Shaping a minibinder against an NADP-binding domain protein

The starting design was a 92-residue minibinder that lay against its target mainly through one strand and one helix. The target came from a 6-phosphogluconate dehydrogenase NADP-binding domain-containing protein of Actinomycetes.

Target sequence: MSTVTLIGLGVMGLPMGINLVKAGHDVVGFNRSPAKVDALVAAGGRGAVSVADAVSGAHVIITMLPDSPDVEAVASGPEV

Starting binder sequence: EEYFVSVRLPREKFGNSPELVFYAVSEIFKSYRKSKERYREADIIFRKDGKNYVFLVRIRKSSSSKQFLEIFTLFVEKLIKDTDEFRELANQ

The predicted pose of the binder on its target:
Amino acid sequence: MSTVTLIGLGVMGLPMGINLVKAGHDVVGFNRSPAKVDALVAAGGRGAVSVADAVSGAHVIITMLPDSPDVEAVASGPEV
Amino acid sequence: EEYFVSVRLPREKFGNSPELVFYAVSEIFKSYRKSKERYREADIIFRKDGKNYVFLVRIRKSSSSKQFLEIFTLFVEKLIKDTDEFRELANQ
């Protein structure tokens, strides 16, 4: 079983996390708003309290970004 | 409408051959691009830092948010599955 970490549980991120949970993956989510993390956990995922916590031991780390992101910020690491 | 997704693949999980990892990711992207013409404008920017392979993926939104989520979920699953196979070969 591979752990998939999702950073950003907004309009697209939260449903994606739920889909991955339903597909049988171990999903860890982080969002600045804790209510979205609670929704992921209710669906069967796991919540993290920080980006560092979320990415620890991950097989794949996915960060949902707003339109037209700063490429340098993306390449330097997950949003904090 | 566009979506931007950063995908990080830890080197400890995917091995030490950037060429094999880039090839695997590129093959998955090509597979989905051909099958889902609405997503053909996805771009891949490849970078390696000390701990990760990093990909920035730009995906044009389909006409249905539900369809997009379904397709991208399958893309993520195939990325994990195919890259595990390449990692095993590369780390022998």
């Amino acid at each position: 079983m591979s752990t998939v970490t999702l950073i950003g549980l907004g309009v697209m991120g939260l449903p994606m996390g739920i889909n991955l949970v339903k597909a049988g993956h171990d999903v860890v989510g982080f969002n600045r708003s804790p209510a979205k993390v609670d929704a992921l956990v209710a669906a069967g995922g796991r919540g993290a309290v920080s980006v560092a916590d979320a990415v620890s031991g991950a097989h794949v780390i996915i960060t949902m970004l707003p339109d037209s992101p700063d490429v340098e910020a993306v390449a330097s690491g997950p949003e904090v | 409408e566009e979506y931007f997704v950063s995908v990080r693949l830890p080197r400890e999980k995917f091995g030490n051959s950037p060429e094999l990892v880039f090839y695997a990711v590129s093959e998955i992207f090509k597979s989905y691009r051909k099958s889902k013409e609405r997503y053909r404008e996805a771009d891949i920017i490849f970078r390696k830092d000390g701990k990760n392979y990093v990909f920035l993926v730009r995906i044009r939104k389909s006409s249905s948010s539900k369809q997009f989520l379904e397709i991208f979920t399958l893309f993520v699953e195939k990325l994990i599955k195919d890259t595990d196979e390449f990692r095993e070969l590369a780390n022998q």

All structures and binding effects described here came from computation, not from measurement.

The binder's first strand paired with the target backbone, with F4, S6 and R8 hydrogen bonding to target L65, T63 and I61, respectively. Its second helix laid F68, L69, F72, T73 and V76 over a largely nonpolar surface around target M12, M16 and L20. Several binder residues surrounded target H59, while the second and third strands met target V71 and A75. Every mutation was made in the binder, on the running best, which at first was the starting design.

For S6A, R8F and F14P, the predicted outcome against the running best was a loss. Both strand positions kept their backbone hydrogen bonds, and F8 added packing against target A75 and V80. In the binder's loop, however, P14 gave up the contact that phenylalanine had made with target H59. Trading an aromatic ring for a backbone-constraining proline may have outweighed the new packing.

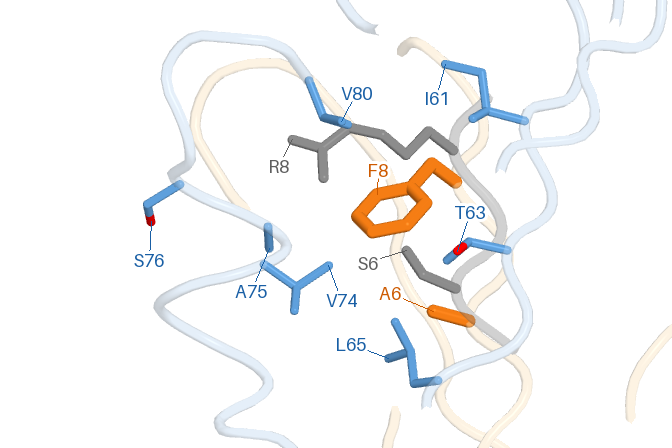
R8F and S6A near target I61, T63, A75 and V80, with old side chains gray, new ones orange and target residues blue. Each close-up shows one of several predicted models, with close polar atoms joined by dashes; the text goes by what most predictions agree on, which may be fewer bonds.

The design with R8L, K13L and T73R was predicted to bind about as well as the running best and was not kept. L8 added nonpolar contacts with target A75 and V80, L13 lost target A58, and R73 exchanged target L20 for M16. Gains and losses may have cancelled, but arginine at position 8 was evidently replaceable in this combination.

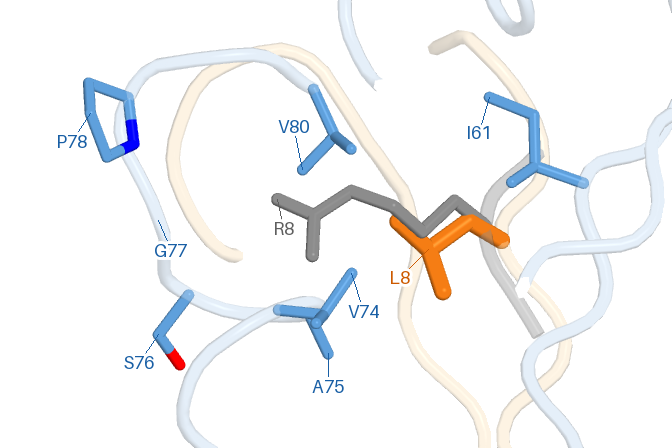
R8L beside target I61, A75 and V80.

Following F4Y, S6A and E70K, the complex showed severely impaired predicted binding. F4 had rested against target L65, D67 and P69, whereas E70 had no stable partner on the target. Tyrosine's hydroxyl may have suited that site poorly, but the binder could not be placed reliably, so there were no new contacts to test the idea.

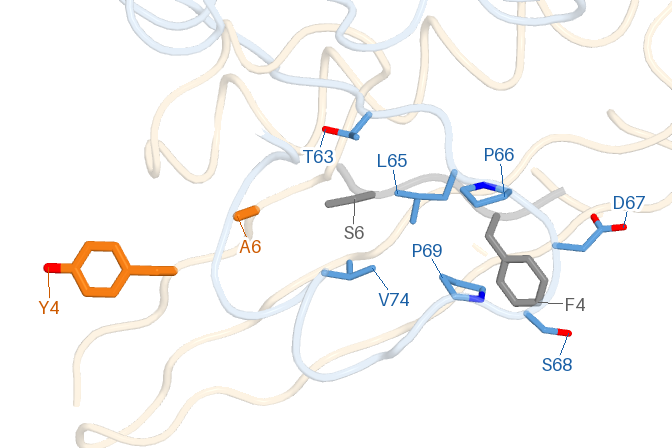
F4Y and S6A, overlaid on the earlier pose, near target T63, L65, D67 and P69.

The computed result of S6A with L69F was a large loss, and the binding arrangement became uncertain. L69 had fitted among target M12, P15 and M16. A rigid aromatic ring may have been too bulky between the two helices, although its effect could not be separated from that of S6A.

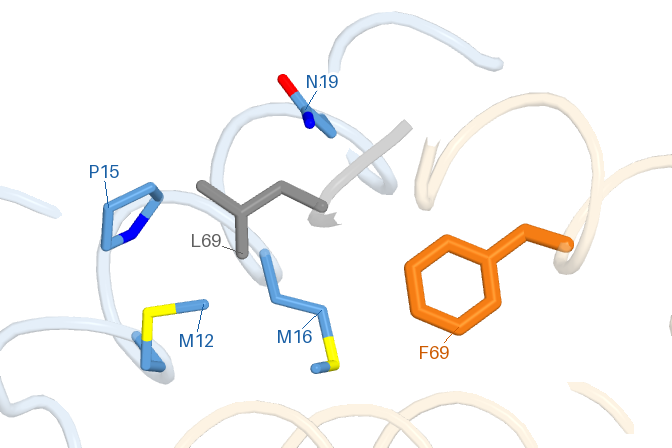
L69F, overlaid on the earlier pose, beside target M12, P15 and M16.

The S6A, R8N and E77S design was modelled as a badly compromised binder, with no dependable position on the target. R8 had lain along target I61, and E77 had hydrogen bonded to target H25. Asparagine and serine are both shorter than the residues they replaced and may have fallen short of those partners.

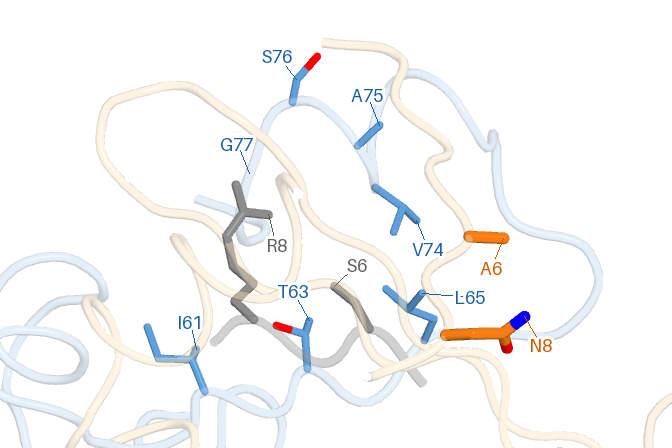
R8N and S6A, superimposed on the earlier pose, near target I61 and T63.

After R8H, P10L and E77S, predicted binding fell far below the running best, and no clear binding mode emerged. The original residues had touched target I61, H59 and H25, respectively. Besides disturbing those contacts, the mutations removed a proline that may have held the loop after the binder's first strand in shape.

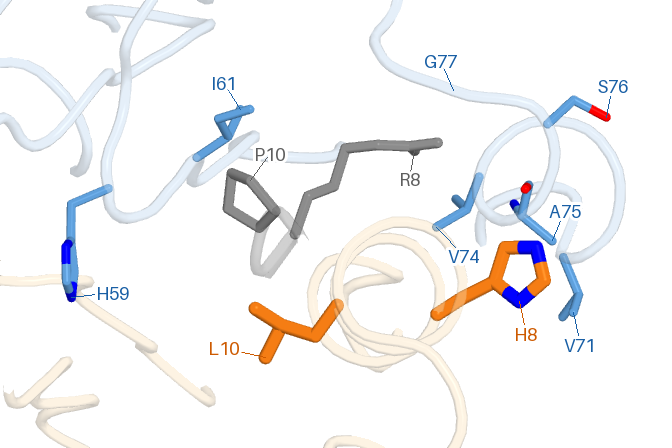
R8H and P10L, superimposed on the earlier pose, near target H59 and I61.

For R8F, K13Y and I45L, the modelled outcome was a loss. F8 kept its hold on target I61 and added target T63 and A75, but Y13 lost target A58, and L45 no longer met target V71. Binder F4 also lost its packing against target L65. As before, extra contact at position 8 seemed unable to pay for losses elsewhere.

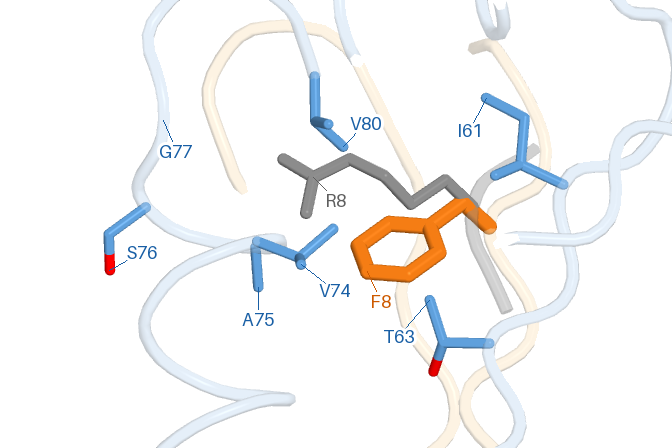
R8F among target I61, T63 and A75.

The design carrying E2A, L56I and I80F was predicted to be a far poorer binder, and its placement was unresolved. E2 had only grazed target D67, while L56 had covered target V71 and I80 had met target V4 and H59. Both packing positions stayed hydrophobic, so altered branching or added bulk was a plausible cause.

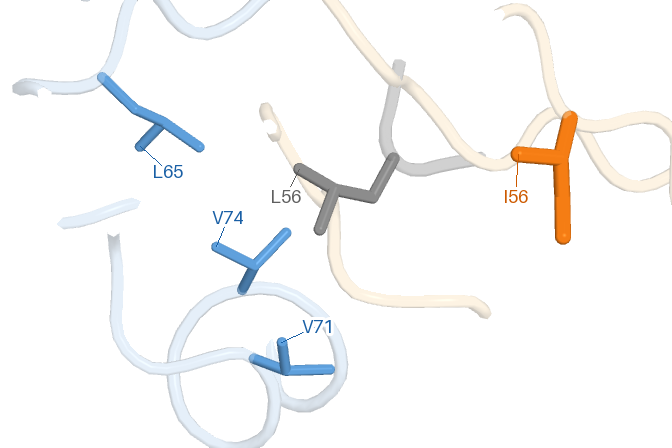
L56I, laid onto the earlier pose, near target L65, V71 and V74.

With F14Y, R47E and E70K, computed binding was greatly impaired, leaving no trustworthy set of contacts. F14 had leaned on target H59, and R47 on target A75. Glutamate at position 47 would put a negative charge near target E72, a possible source of repulsion, though the other mutations could also have been responsible.

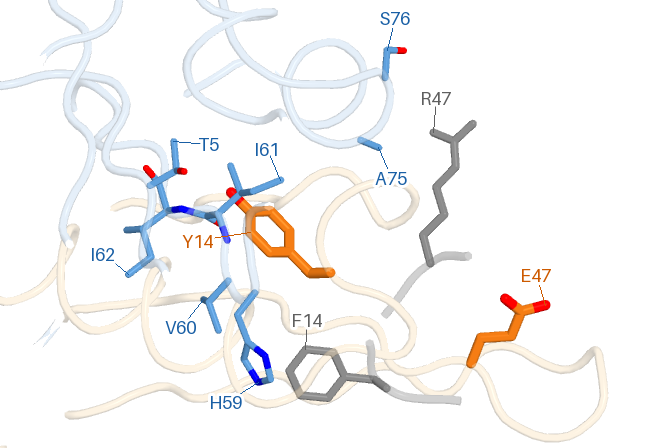
R47E and F14Y, laid onto the earlier pose, near target H59, V60 and A75.

The predicted outcome for F14N with R47H was a large loss, again without a settled binding mode. Asparagine removed the ring that had met target H59, and histidine shortened the reach toward target A75. Since E70 was untouched here, changes at these two positions alone were enough to upset the modelled complex.

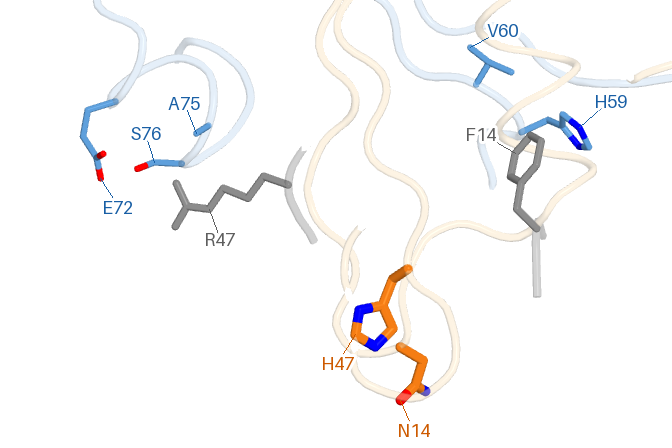
R47H and F14N, overlaid on the earlier pose, near target H59, E72 and A75.

The L56V, T73S and V76N design behaved in the calculations as a severely compromised binder and could not be positioned with confidence. L56 had contacted target V71, T73 target N19 and L20, and V76 target L20 and I62. Asparagine at position 76 was a natural suspect, because burying an amide among nonpolar groups costs it hydrogen bonds to water.

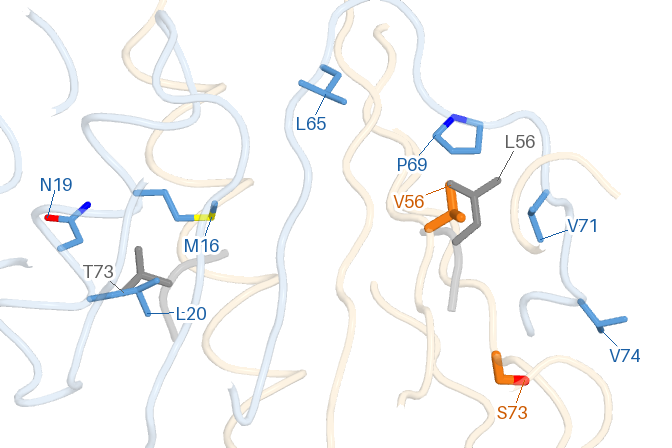
L56V and T73S with target M16, N19, L20 and V71.

Following S6G, L9G and K13E, predicted binding dropped sharply, and the interface was no longer well defined. S6 had paired with target T63, L9 had packed against target V60, and K13 had met target A58 and H59. Glycine favors flexibility and offers no side chain, so two of them probably loosened the pairing strand.

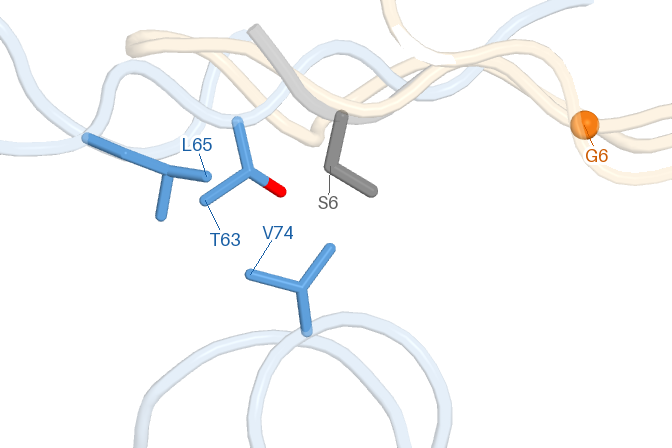
S6G, superimposed on the earlier pose, near target T63, L65 and V74.

For R8Q, F68W and E70R, the computed outcome was a large loss. Glutamine shortened the side chain beside target I61, tryptophan enlarged the ring on target M12, and arginine reversed a charge that had no steady target contact. With no reliable model of the new complex, the contacts could not say which mattered.

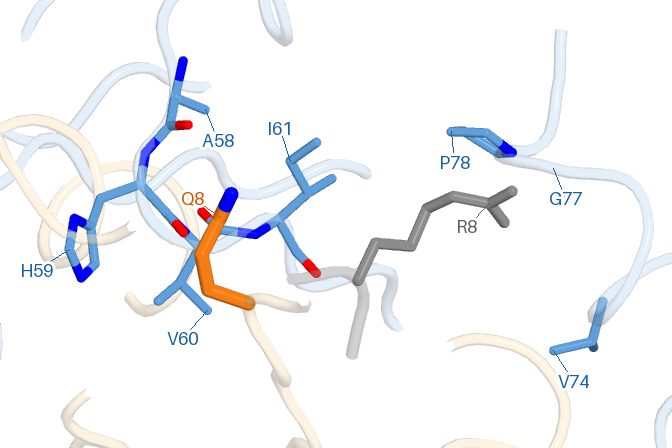
R8Q, laid onto the earlier pose, near target I61, V74 and G77.

The design with S6A, V7F and D49T was predicted to be an improved binder. V7 had only brushed target V60 and I61, whereas F7 packed against target I62, plausibly filling a nonpolar gap. A6 kept the backbone bond to target T63, and T49 made slight contact with target A75. Elsewhere, binder R47 formed a salt bridge with target E72. S6A had appeared in several losing designs, yet was clearly tolerated here. All three mutations were carried forward in the new running best.

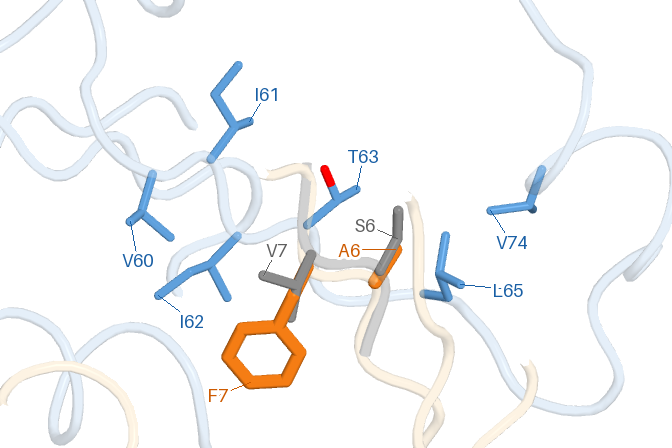
S6A and V7F along target V60, I61, I62 and T63.

After I80V and D84E, the complex showed improved predicted binding. In the running best, binder I80 had touched target S2, and D84 had lacked a steady partner. The smaller valine now sat against target V4 and H25, while E84 hydrogen bonded to target S2 and packed against target H59. Glutamate's extra methylene may have supplied the reach for this polar patch. Both mutations joined the running best.

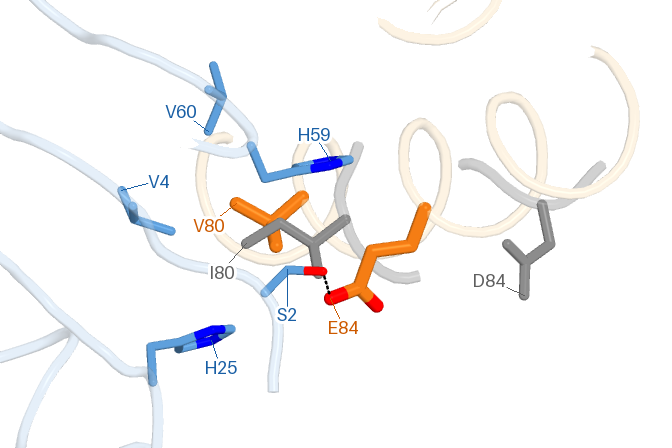
I80V and D84E near target S2, V4, H25 and H59.

Against that design, the predicted outcome for R8A, V76S and R87K was a large loss. A8 still paired with target I61 but lost arginine's hydrogen bonds to the backbone of target V74 and G77. S76 only skimmed target L20, where valine had packed, while K87 retained target H59. Binder F4 also lost its backbone bond to target L65, suggesting that the disturbance spread along the interface.

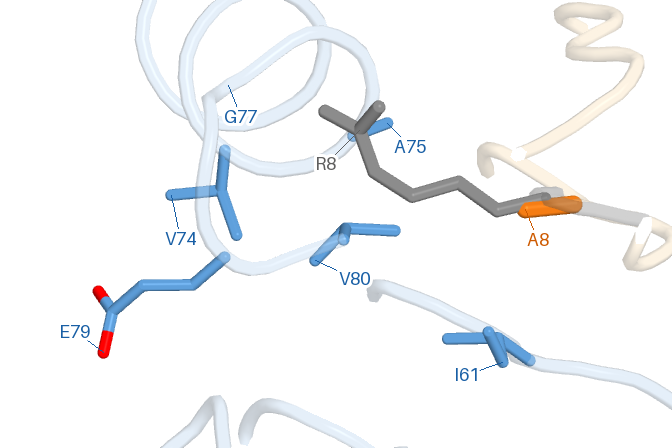
R8A beside target I61, V74 and G77.

The V54F and L69M design was modelled as a weaker binder than the running best. F54 turned a glancing contact into packing against target V74 and A75, and M69 added target M12 to P15 and M16. However, binder K13 lost its hydrogen bond to target G57, and T73 its packing against target N19. The new side chains may have shifted the fit, though the contacts gave no clear explanation.

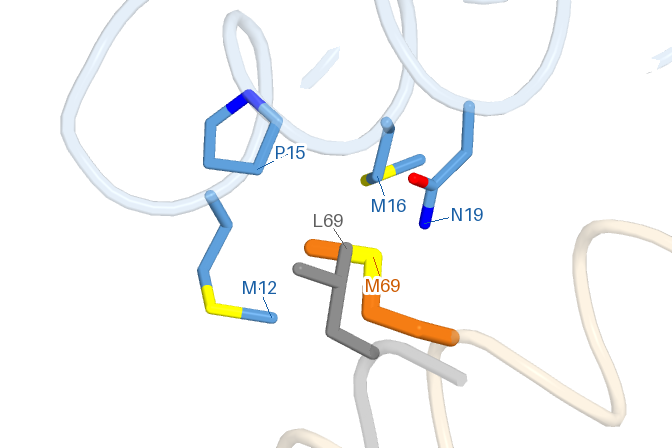
L69M beside target M12, P15 and M16.

Following L69V, T73S and T83L, computed binding improved. V69 met target M12 and P15 instead of P15 and M16, and S73 met target M16 and N19 instead of N19 and L20. L83 gave up threonine's hydrogen bond to target H59, while binder E77 gained target A23 and binder F46 gained target A75. Smaller side chains may have let the helices settle together more comfortably, although no mutation was tested alone. This design became the running best.

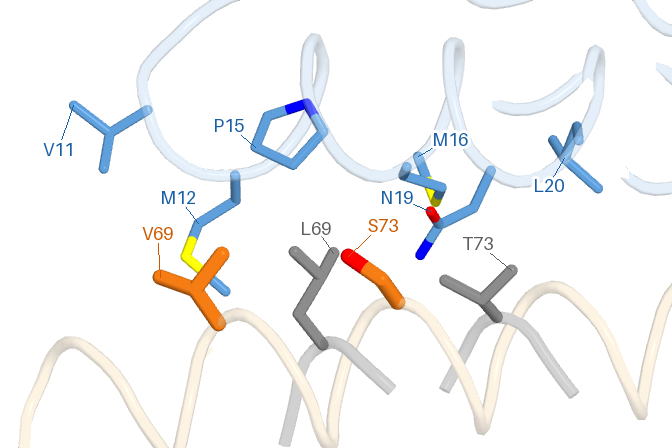
L69V and T73S facing target M12, P15, M16 and N19.

For F7V with L9I, the predicted outcome was a loss. Returning to valine removed the packing against target I62, and I9 left target V60, retaining only a faint contact with target H59. Binder F72 also lost target M12 and M64. This supported a role for the ring at position 7, although L9I may have shared the cost.

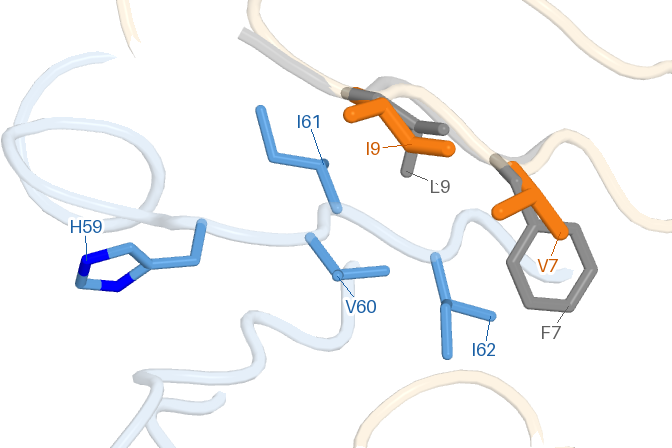
F7V and L9I along target H59, V60, I61 and I62.

The best design overall therefore carried S6A, V7F, D49T, L69V, T73S, I80V, T83L and D84E. It was predicted to bind far better than the starting design, and its interface was modelled with confidence.

Final binder sequence: EEYFVAFRLPREKFGNSPELVFYAVSEIFKSYRKSKERYREADIIFRKTGKNYVFLVRIRKSSSSKQFVEIFSLFVEKLVKDLEEFRELANQ

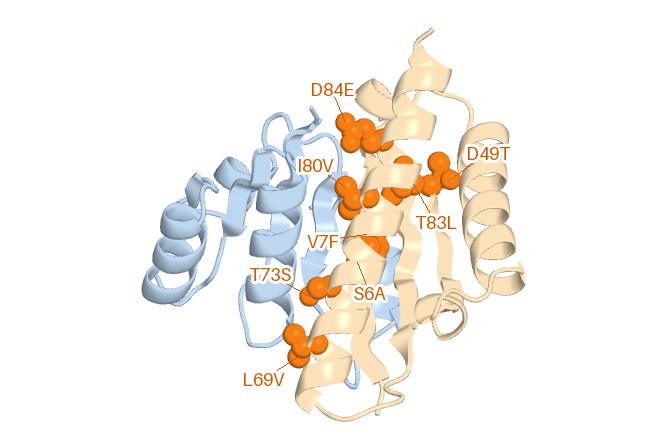
The whole final complex, with the target pale blue, the binder pale orange and side chains that differ from the start as orange spheres.

Taken together, the predictions favored a binder strand paired through positions 4, 6 and 8 with target L65, T63 and I61. Alanine sufficed at 6, while phenylalanines at 4 and 7 and leucine at 9 supplied nonpolar packing. Arginine at 8 offered both packing and hydrogen bonding, although leucine was tolerated in one combination. On the binder helix, they favored phenylalanines at 68 and 72 over target M12, small residues at 69 and 73, valines at 76 and 80, and glutamate at 84 reaching target S2.

Because mutations always came in groups, the cautions were tentative. Predicted binding suffered in designs with glycines in the pairing strand, polar residues at 76, larger aromatic groups at 68, 69 or 80, a positive charge at 70, or replacements for binder F14 or R47. Above all, the predictions favored filling nonpolar gaps while leaving the strand pairing and the fit of the helix intact.